# A nanobody against a DUF4783 domain-containing protein

Target, a DUF4783 domain-containing protein from Marinilabiliaceae: MIFLLTPWWLLSQGVRQAPLPPQVVEAVRKGDVTRLTPYLNDKIELVLPGESGIFSKEQAHFILKNFFADNKVSSFQVLHYGTRQSATFAIGEYKCINEHYRIYFLVKTGKENRPLIHQIRIEKQE

Starting nanobody: QVQLQESGGGLVQAGGSLRLSCAASGSIRGINFMGWYRQAPGKEREFVAGILSSGRTIYADSVKGRFTISRDNDTVYLQMNSLKPEDTAVYYCAAGYFSSYTDESIIAYWGQGTQVTVSS

This is the structural model for those sequences.
């Protein structure tokens, strides 16, 4: 009689999720689109008040620059991290003097295990 | 973190009624949306009904006039009247920080689900 024992460490070998890089959080806290842009995927979906679609990284840079300029940040903090299939998402609170926004980031692991932002959603908080 | 606990599912004859409850606990400050999605066997999960922190309610066309969503503090209710066999599904409570309900990928918290079975 043969007992087939699969080693538990082989079954527990997981795939690391691609979290929101701390450098992205810091870039948003400073309203610094130049530091944010290297983390954007080459094609990225943006869903912002008044501007939505699939854009190149270069177009997204300009759109986000205008958002940060029109909505000067006073604070930003992450409220929630989660997973969707093999992607990670983060939800943060983006505060201006008189307006509050919720920002969603969808992050996927790109080539060479590099986390890249594939989607940003921004919604005004009532 | 937020935990969602559904209750009230079960078996009911067509034309009957059920009332689902979803109790939210934990750090619920900042939640804008609470609502219900459902998944029938072999189908994708679909939106059923939602309620925003403003009190505004939203319904899928397939349930308008039959289902009513309401909220009492941290508990959300779904009154389900005139049930049809097509309403048979697992019903999931959902909570999120956004008002949008058409893309469930932005939902932050899900309940475990409660089975609703409508027999003909």
């Amino acid at each position: 009689m043969i007992f087939l024992l699969t080693p538990w460490w082989l079954l527990s070998q997981g795939v690391r999720q691609a979290p929101l890089p701390p450098q992205v959080v810091e870039a948003v806290r400073k309203g610094d689109v130049t530091r944010l842009t290297p983390y954007l995927n080459d094609k990225i979906e943006l869903v912002l008040p008044g501007e939505s679609g699939i854009f190149s990284k270069e177009q997204a840079h300009f759109i986000l620059k205008n958002f940060f300029a029109d909505n000067k940040v006073s604070s930003f903090q992450v409220l929630h991290y989660g997973t969707r299939q093999s992607a990670t998402f983060a939800i943060g609170e983006y505060k201006c003097i008189n307006e509050h926004y919720r920002i969603y980031f969808l992050v996927k692991t790109g080539k060479e295990n590099r986390p890249l932002i594939h989607q940003i959603r921004i919604e005004k908080q009532e | 973190q937020v935990q969602l606990q559904e209750s009230g599912g079960g078996l009911v004859q067509a034309g009957g009624s059920l009332r689902l409850s979803c109790a939210a606990s934990g750090s619920i400050r900042g939640i804008n949306f609470m609502g219900w999605y459902r998944q029938a066997p072999g189908k994708e999960r679909e939106f059923v009904a939602g309620i925003l922190s403003s009190g505004r309610t939203i319904y899928a066309d397939s349930v308008k006039g039959r289902f009513t969503i309401s909220r009492d503090n941290d508990t959300v209710y779904l009154q389900m009247n005139s049930l049809k066999p097509e309403d048979t599904a697992v019903y999931y409570c959902a909570a999120g920080y956004f008002s949008s309900y058409t893309d469930e990928s932005i939902i932050a918290y899900w309940g475990q689900g409660t089975q609703v079975t409508v027999s003909s």

The site lies mainly on the target's strands, which present L79, H80, Y81, G82, T83, R84, F89, I91, E93, R102, Y104 and R121, with Q85 and E126 in loops. The binder initially engages it chiefly through CDR3. Numbering runs sequentially along each chain and follows no antibody scheme. All structures and binding effects are computed estimates that experiments would have to confirm.

Each round makes substitutions in the reference, the best binder so far, and is compared with it.

## CDR3 along the target's strands

Round 1 introduces I106T, and computed binding goes down. Isoleucine packs against target Y104 and R121, whereas threonine keeps only R121. Binder D103 also stops packing against R121. The smaller, polar side chain probably covers this surface less well, and the starting design remains the reference.

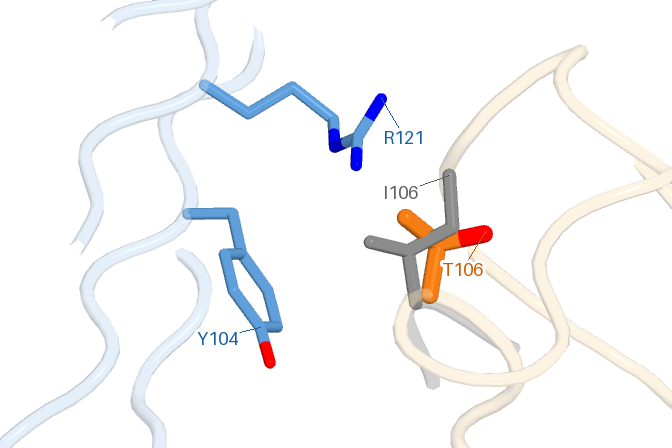
I106T near target Y104 and R121, with the old side chain gray, the new one orange and target residues blue. These views use one predicted model apiece and draw its polar contacts as dashes; the description keeps to bonds found in a majority of the models.

Round 2 combines Y97R, S100I and S105L, which the calculation strongly disfavors. In the reference, Y97 lies against target L79, H80, I91 and R102, S100 grazes target E123, and the S105 backbone hydrogen-bonds to target R84 and Y104. The variant cannot be placed reliably. Trading an aromatic ring for a positive charge near R102 may contribute, but the effects are inseparable.

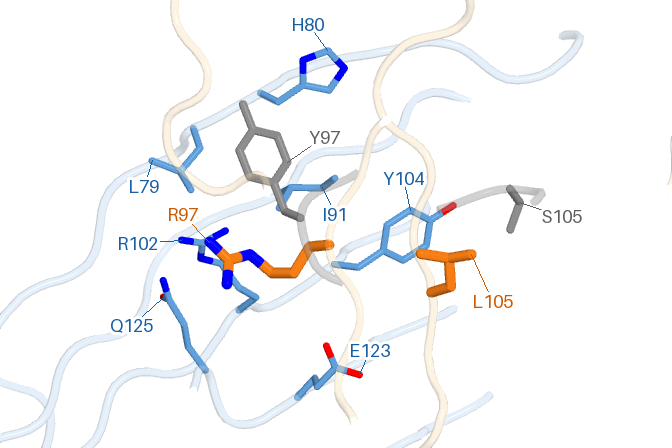
Y97R and S105L laid onto the earlier pose, with target residues including L79, H80, I91, R102 and Y104.

With S105W alone in round 3, predicted affinity decreases sharply. No dependable binding geometry emerges. Serine's hydrogen bonds use its backbone, so tryptophan's bulk may keep the loop from approaching target R84 and Y104.

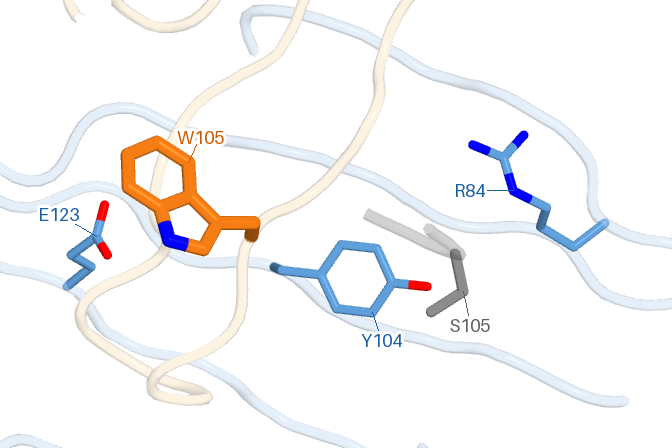
S105W laid onto the earlier pose, beside target R84, Y104 and E123.

Round 4 tests S99R, which is far inferior by the score. Serine hydrogen-bonds to target E123, partly through its backbone. Arginine could in principle pair with that glutamate, but the complex becomes uncertain, suggesting that a long, positive side chain fits poorly here.

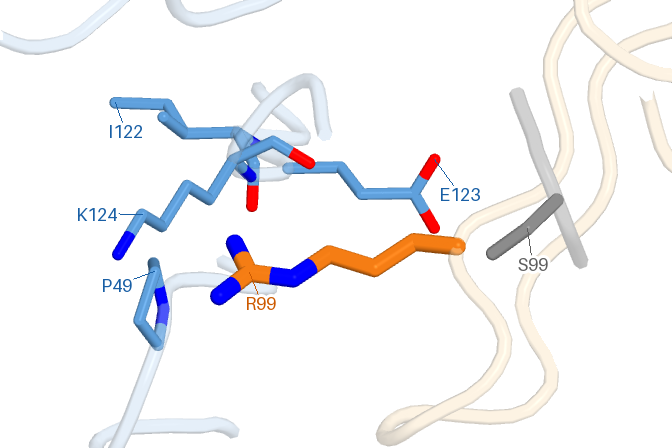
S99R laid onto the earlier pose, near target P49, I122, E123 and K124.

D103E with I106R, in round 5, is computed to be highly unfavorable. Both original residues meet target R121, D103 through a salt bridge and I106 through packing. The variant's position is unresolved. Glutamate preserves the charge with a longer reach, while the new arginine could repel R121; neither effect is isolated.

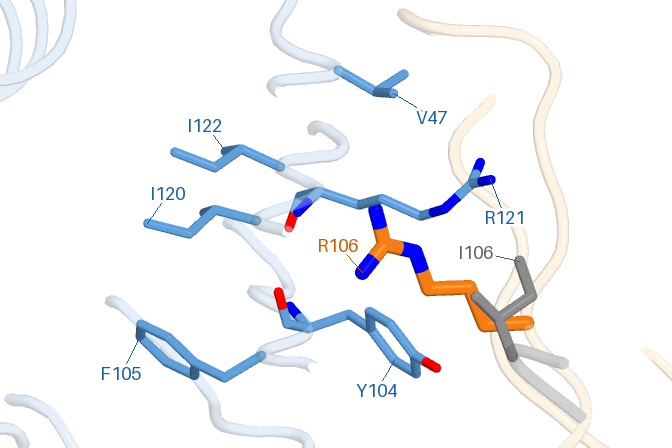
I106R laid onto the earlier pose, among target residues including Y104, F105, I120 and R121.

Round 6 brings together S99K, I106D and Y109L, and computed binding drops steeply. The substitutions alter the partner of target E123, put a charge in the packing position at target Y104, and remove a tyrosine that packs and hydrogen-bonds with target H80. Without a trustworthy arrangement, the cost cannot be divided among them.

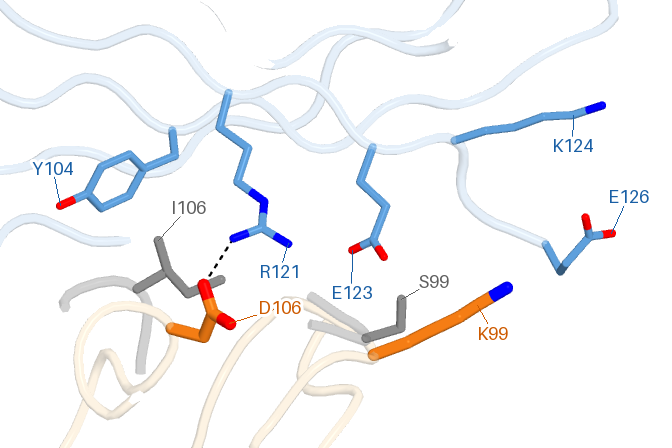
S99K and I106D with target Y104, R121, E123, K124 and E126.

In round 7, S105R, I107G and Y109G produce a large decrease in predicted affinity. The new contacts are undetermined. Arginine could repel target R84, while the glycines remove I107's light touch on target R84 and F89 and Y109's ring at target H80. They may also loosen the loop.

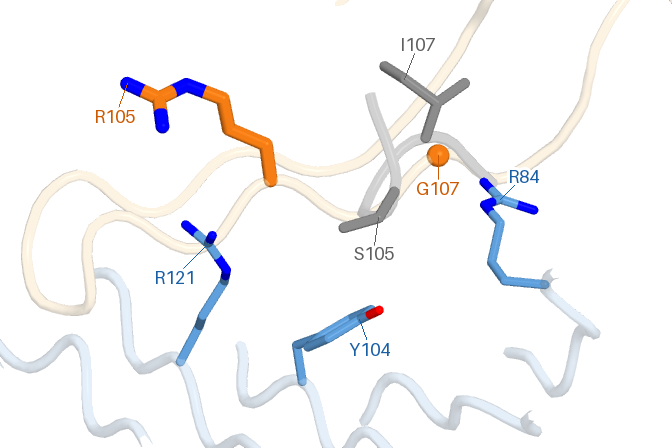
S105R and I107G laid onto the earlier pose, near target R84, Y104 and R121.

Round 8 pairs D103L with I107Q and is heavily disfavored by the calculation. Again the binder has no well-defined placement. Leucine cannot form the salt bridge to target R121, a plausible cost, although glutamine at the marginal position 107 may also matter.

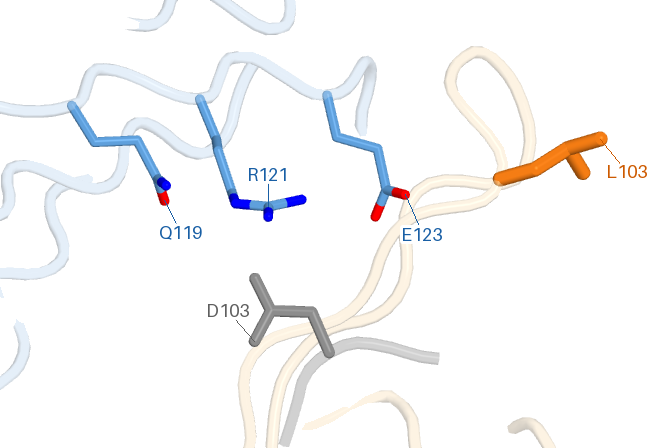
D103L laid onto the earlier pose, with target Q119, R121 and E123.

Y97F, S105R and I106V make up round 9, which is inferior by the score. Phenylalanine retains the ring that meets target I91, valine shortens the side chain at target Y104, and arginine adds positive charge near target R84. The modelled complex is too uncertain to show which matters, and the reference is still unchanged.

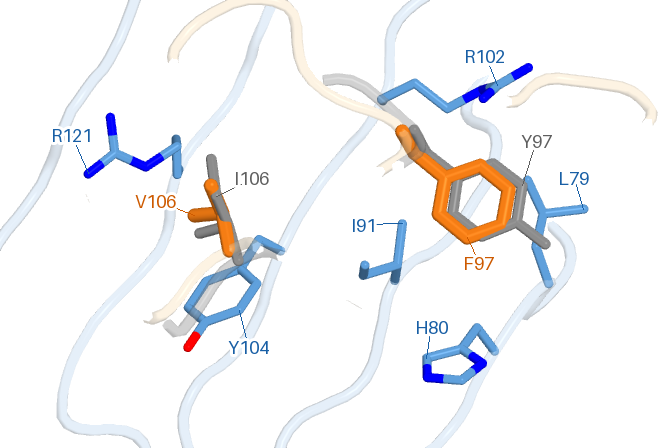
Y97F and I106V with target L79, H80, I91, R102, Y104 and R121.

## CDR3 around target R84, Y104 and E123

Round 10 makes F98V and leaves computed binding about level. Phenylalanine packs against target I91, R102, I103, Y104 and E123, while valine merely brushes E123. The binder shifts, weakening its hold elsewhere along CDR3, but its R29 gains packing with target L79, a backbone hydrogen bond to H80 and a salt bridge to E93. These CDR1 contacts may offset the losses. The substitution is not retained.

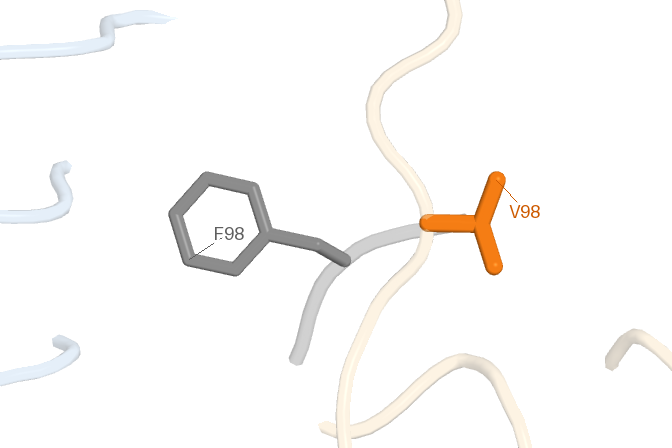
F98V with the old binder laid onto the new pose and no target residue close enough to draw.

I107Y, in round 11, is computed to be unfavorable. Isoleucine lightly touches target R84 and F89, and tyrosine makes no persistent contact. Binder S100 gains a backbone hydrogen bond to target E123, but S105 loses its bond to target Y104. The ring seems to disturb the loop without adding packing.

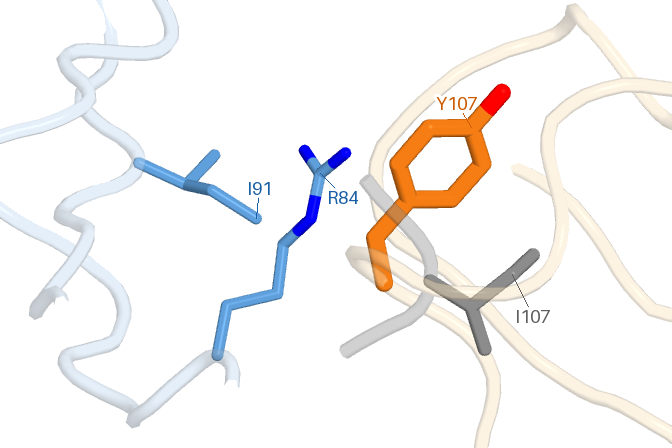
I107Y beside target R84 and I91.

Round 12 substitutes I106F, and predicted affinity decreases. Isoleucine's packing against target Y104 and R121 gives way to an uncertain complex. Together with I106T, this suggests that shape matters here as well as hydrophobicity.

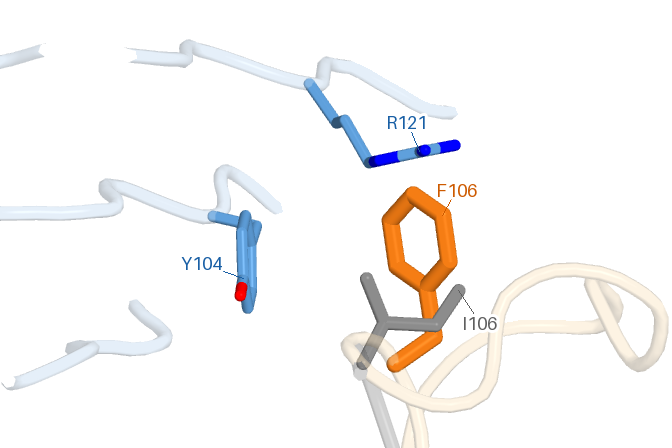
I106F laid onto the earlier pose, next to target Y104 and R121.

Round 13 combines F98Y and S105D, and computed binding goes up. Tyrosine keeps most of phenylalanine's packing, exchanging target I103 for R121. Aspartate replaces serine's backbone hydrogen bonds with packing and a salt bridge to target R84, a sensible match for this basic surface.

The binder shifts, bringing its N32 against target R102 and its L52 and S54 to target E126. Binder Y97 leaves R102, and D103 leaves R121. Neither substitution can be credited alone, and both enter the new reference.

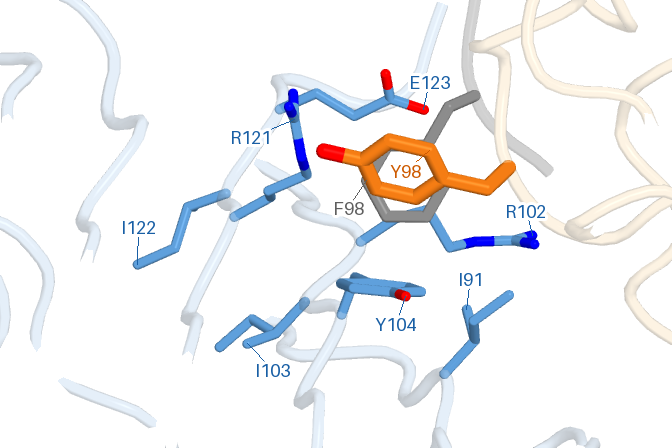
F98Y among target residues including I91, R102, Y104, R121 and E123.

## The CDR loops from target L79 to R121

R29E, L52M and D103N, in round 14, are computed to be strongly unfavorable. The binder adopts a different orientation. R29, in CDR1, only grazes target Q77, whereas E29 packs against target L79 and R102, hydrogen-bonds to H80 through its backbone and forms a salt bridge with R102. It also approaches the like-charged target E93.

Meanwhile M52, in CDR2, loses leucine's packing on target E126, and N103 loses the salt bridge that D103 now makes with target R84. Repulsion and lost contacts plausibly outweigh the gains, and the reference stands.

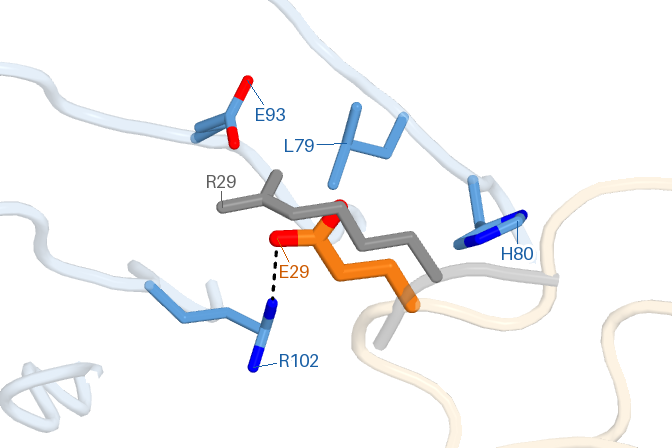
R29E with the old binder laid onto the new pose, near target L79, H80, E93 and R102.

Round 15 introduces R29Y, S99T and A108V, a combination favored by the calculation. Tyrosine packs against target L79 and E93 and hydrogen-bonds to E93, offering a ring and a neutral donor to this mixed surface. Threonine trades serine's hydrogen bonds to target E123 for packing against Y104, R121 and E123. Valine, like alanine, rests on target H80.

The binder shifts again. Its I31 and Y97 gain contacts with target H80, and Y97 returns to R102, while G30, N32 and L52 lose contacts. Broader packing may explain the result, and all three substitutions are carried forward together.

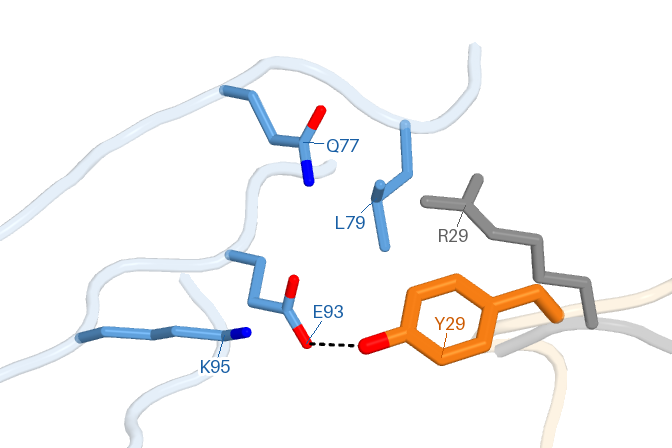
R29Y beside target Q77, L79, E93 and K95.

With Y98K in round 16, predicted affinity increases. By now tyrosine only skims target Y104 and E123, and lysine only skims Y104, so direct contacts do not explain the gain. As the binder moves, its D103 regains the salt bridge to target R121, and its E104 packs and hydrogen-bonds with target Q85. However, E104 loses salt bridges to target R84 and R121, and binder Y101 leaves E123. The benefit is probably indirect, and this variant becomes the reference.

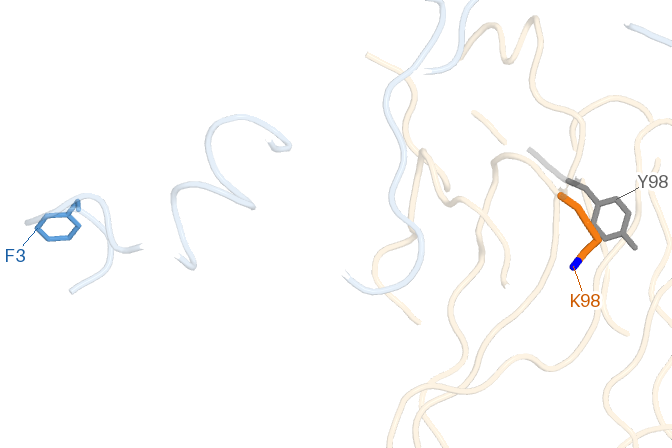
Y98K with target F3.

Round 17 combines D103M and I106R, and computed binding falls markedly. In the reference, D103 bridges target R84 and R121, while I106 packs against target G82, T83, R84, F89 and Y104. The variant cannot be positioned with confidence. Removing an acid and adding a positive charge both appear ill-suited to this arginine-rich patch, though their shares are unknown.

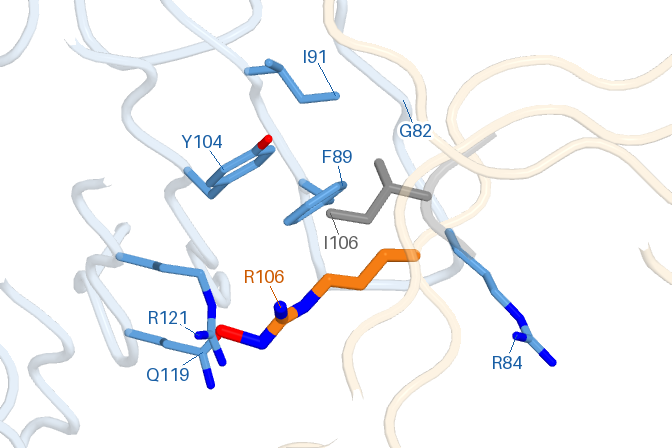
I106R among target residues including G82, R84, F89, Y104 and R121.

## The complete interface

The best design comes from round 16 and carries R29Y, F98K, S99T, S105D and A108V. It is far superior to the start by the score, and its interface is predicted with confidence.

Final nanobody: QVQLQESGGGLVQAGGSLRLSCAASGSIYGINFMGWYRQAPGKEREFVAGILSSGRTIYADSVKGRFTISRDNDTVYLQMNSLKPEDTAVYYCAAGYKTSYTDEDIIVYWGQGTQVTVSS

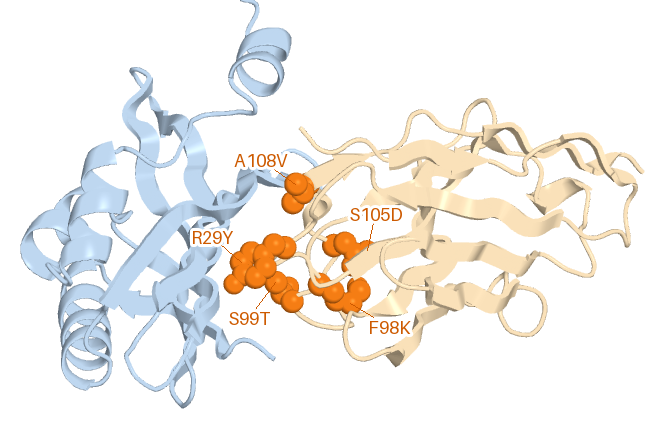
The final complex, with the target pale blue, the binder pale orange and side chains that differ from the start as orange spheres.

The predictions favor aromatic and aliphatic packing at one end of the site. Binder Y29 meets target L79 and E93, Y97 spans target H80, I91, R102 and Y104, and I31, V108 and Y109 gather around H80.

Toward target R84 and R121, they favor an acid at binder position 103, isoleucine at 106 against target F89 and Y104, and a compact residue such as threonine at 99. Binder E104 reaches target R84 and Q85, and the I107 backbone pairs with target T83. Position 98 does not need a ring. Serine or aspartate suits 105, although D105 is not among the final design's main contacts.

The calculation disfavors arginine at 99, tryptophan at 105, threonine or phenylalanine at 106, and tyrosine at 107. On the weaker evidence of combined substitutions, it also argues against replacing D103 or placing arginine at 105 or 106.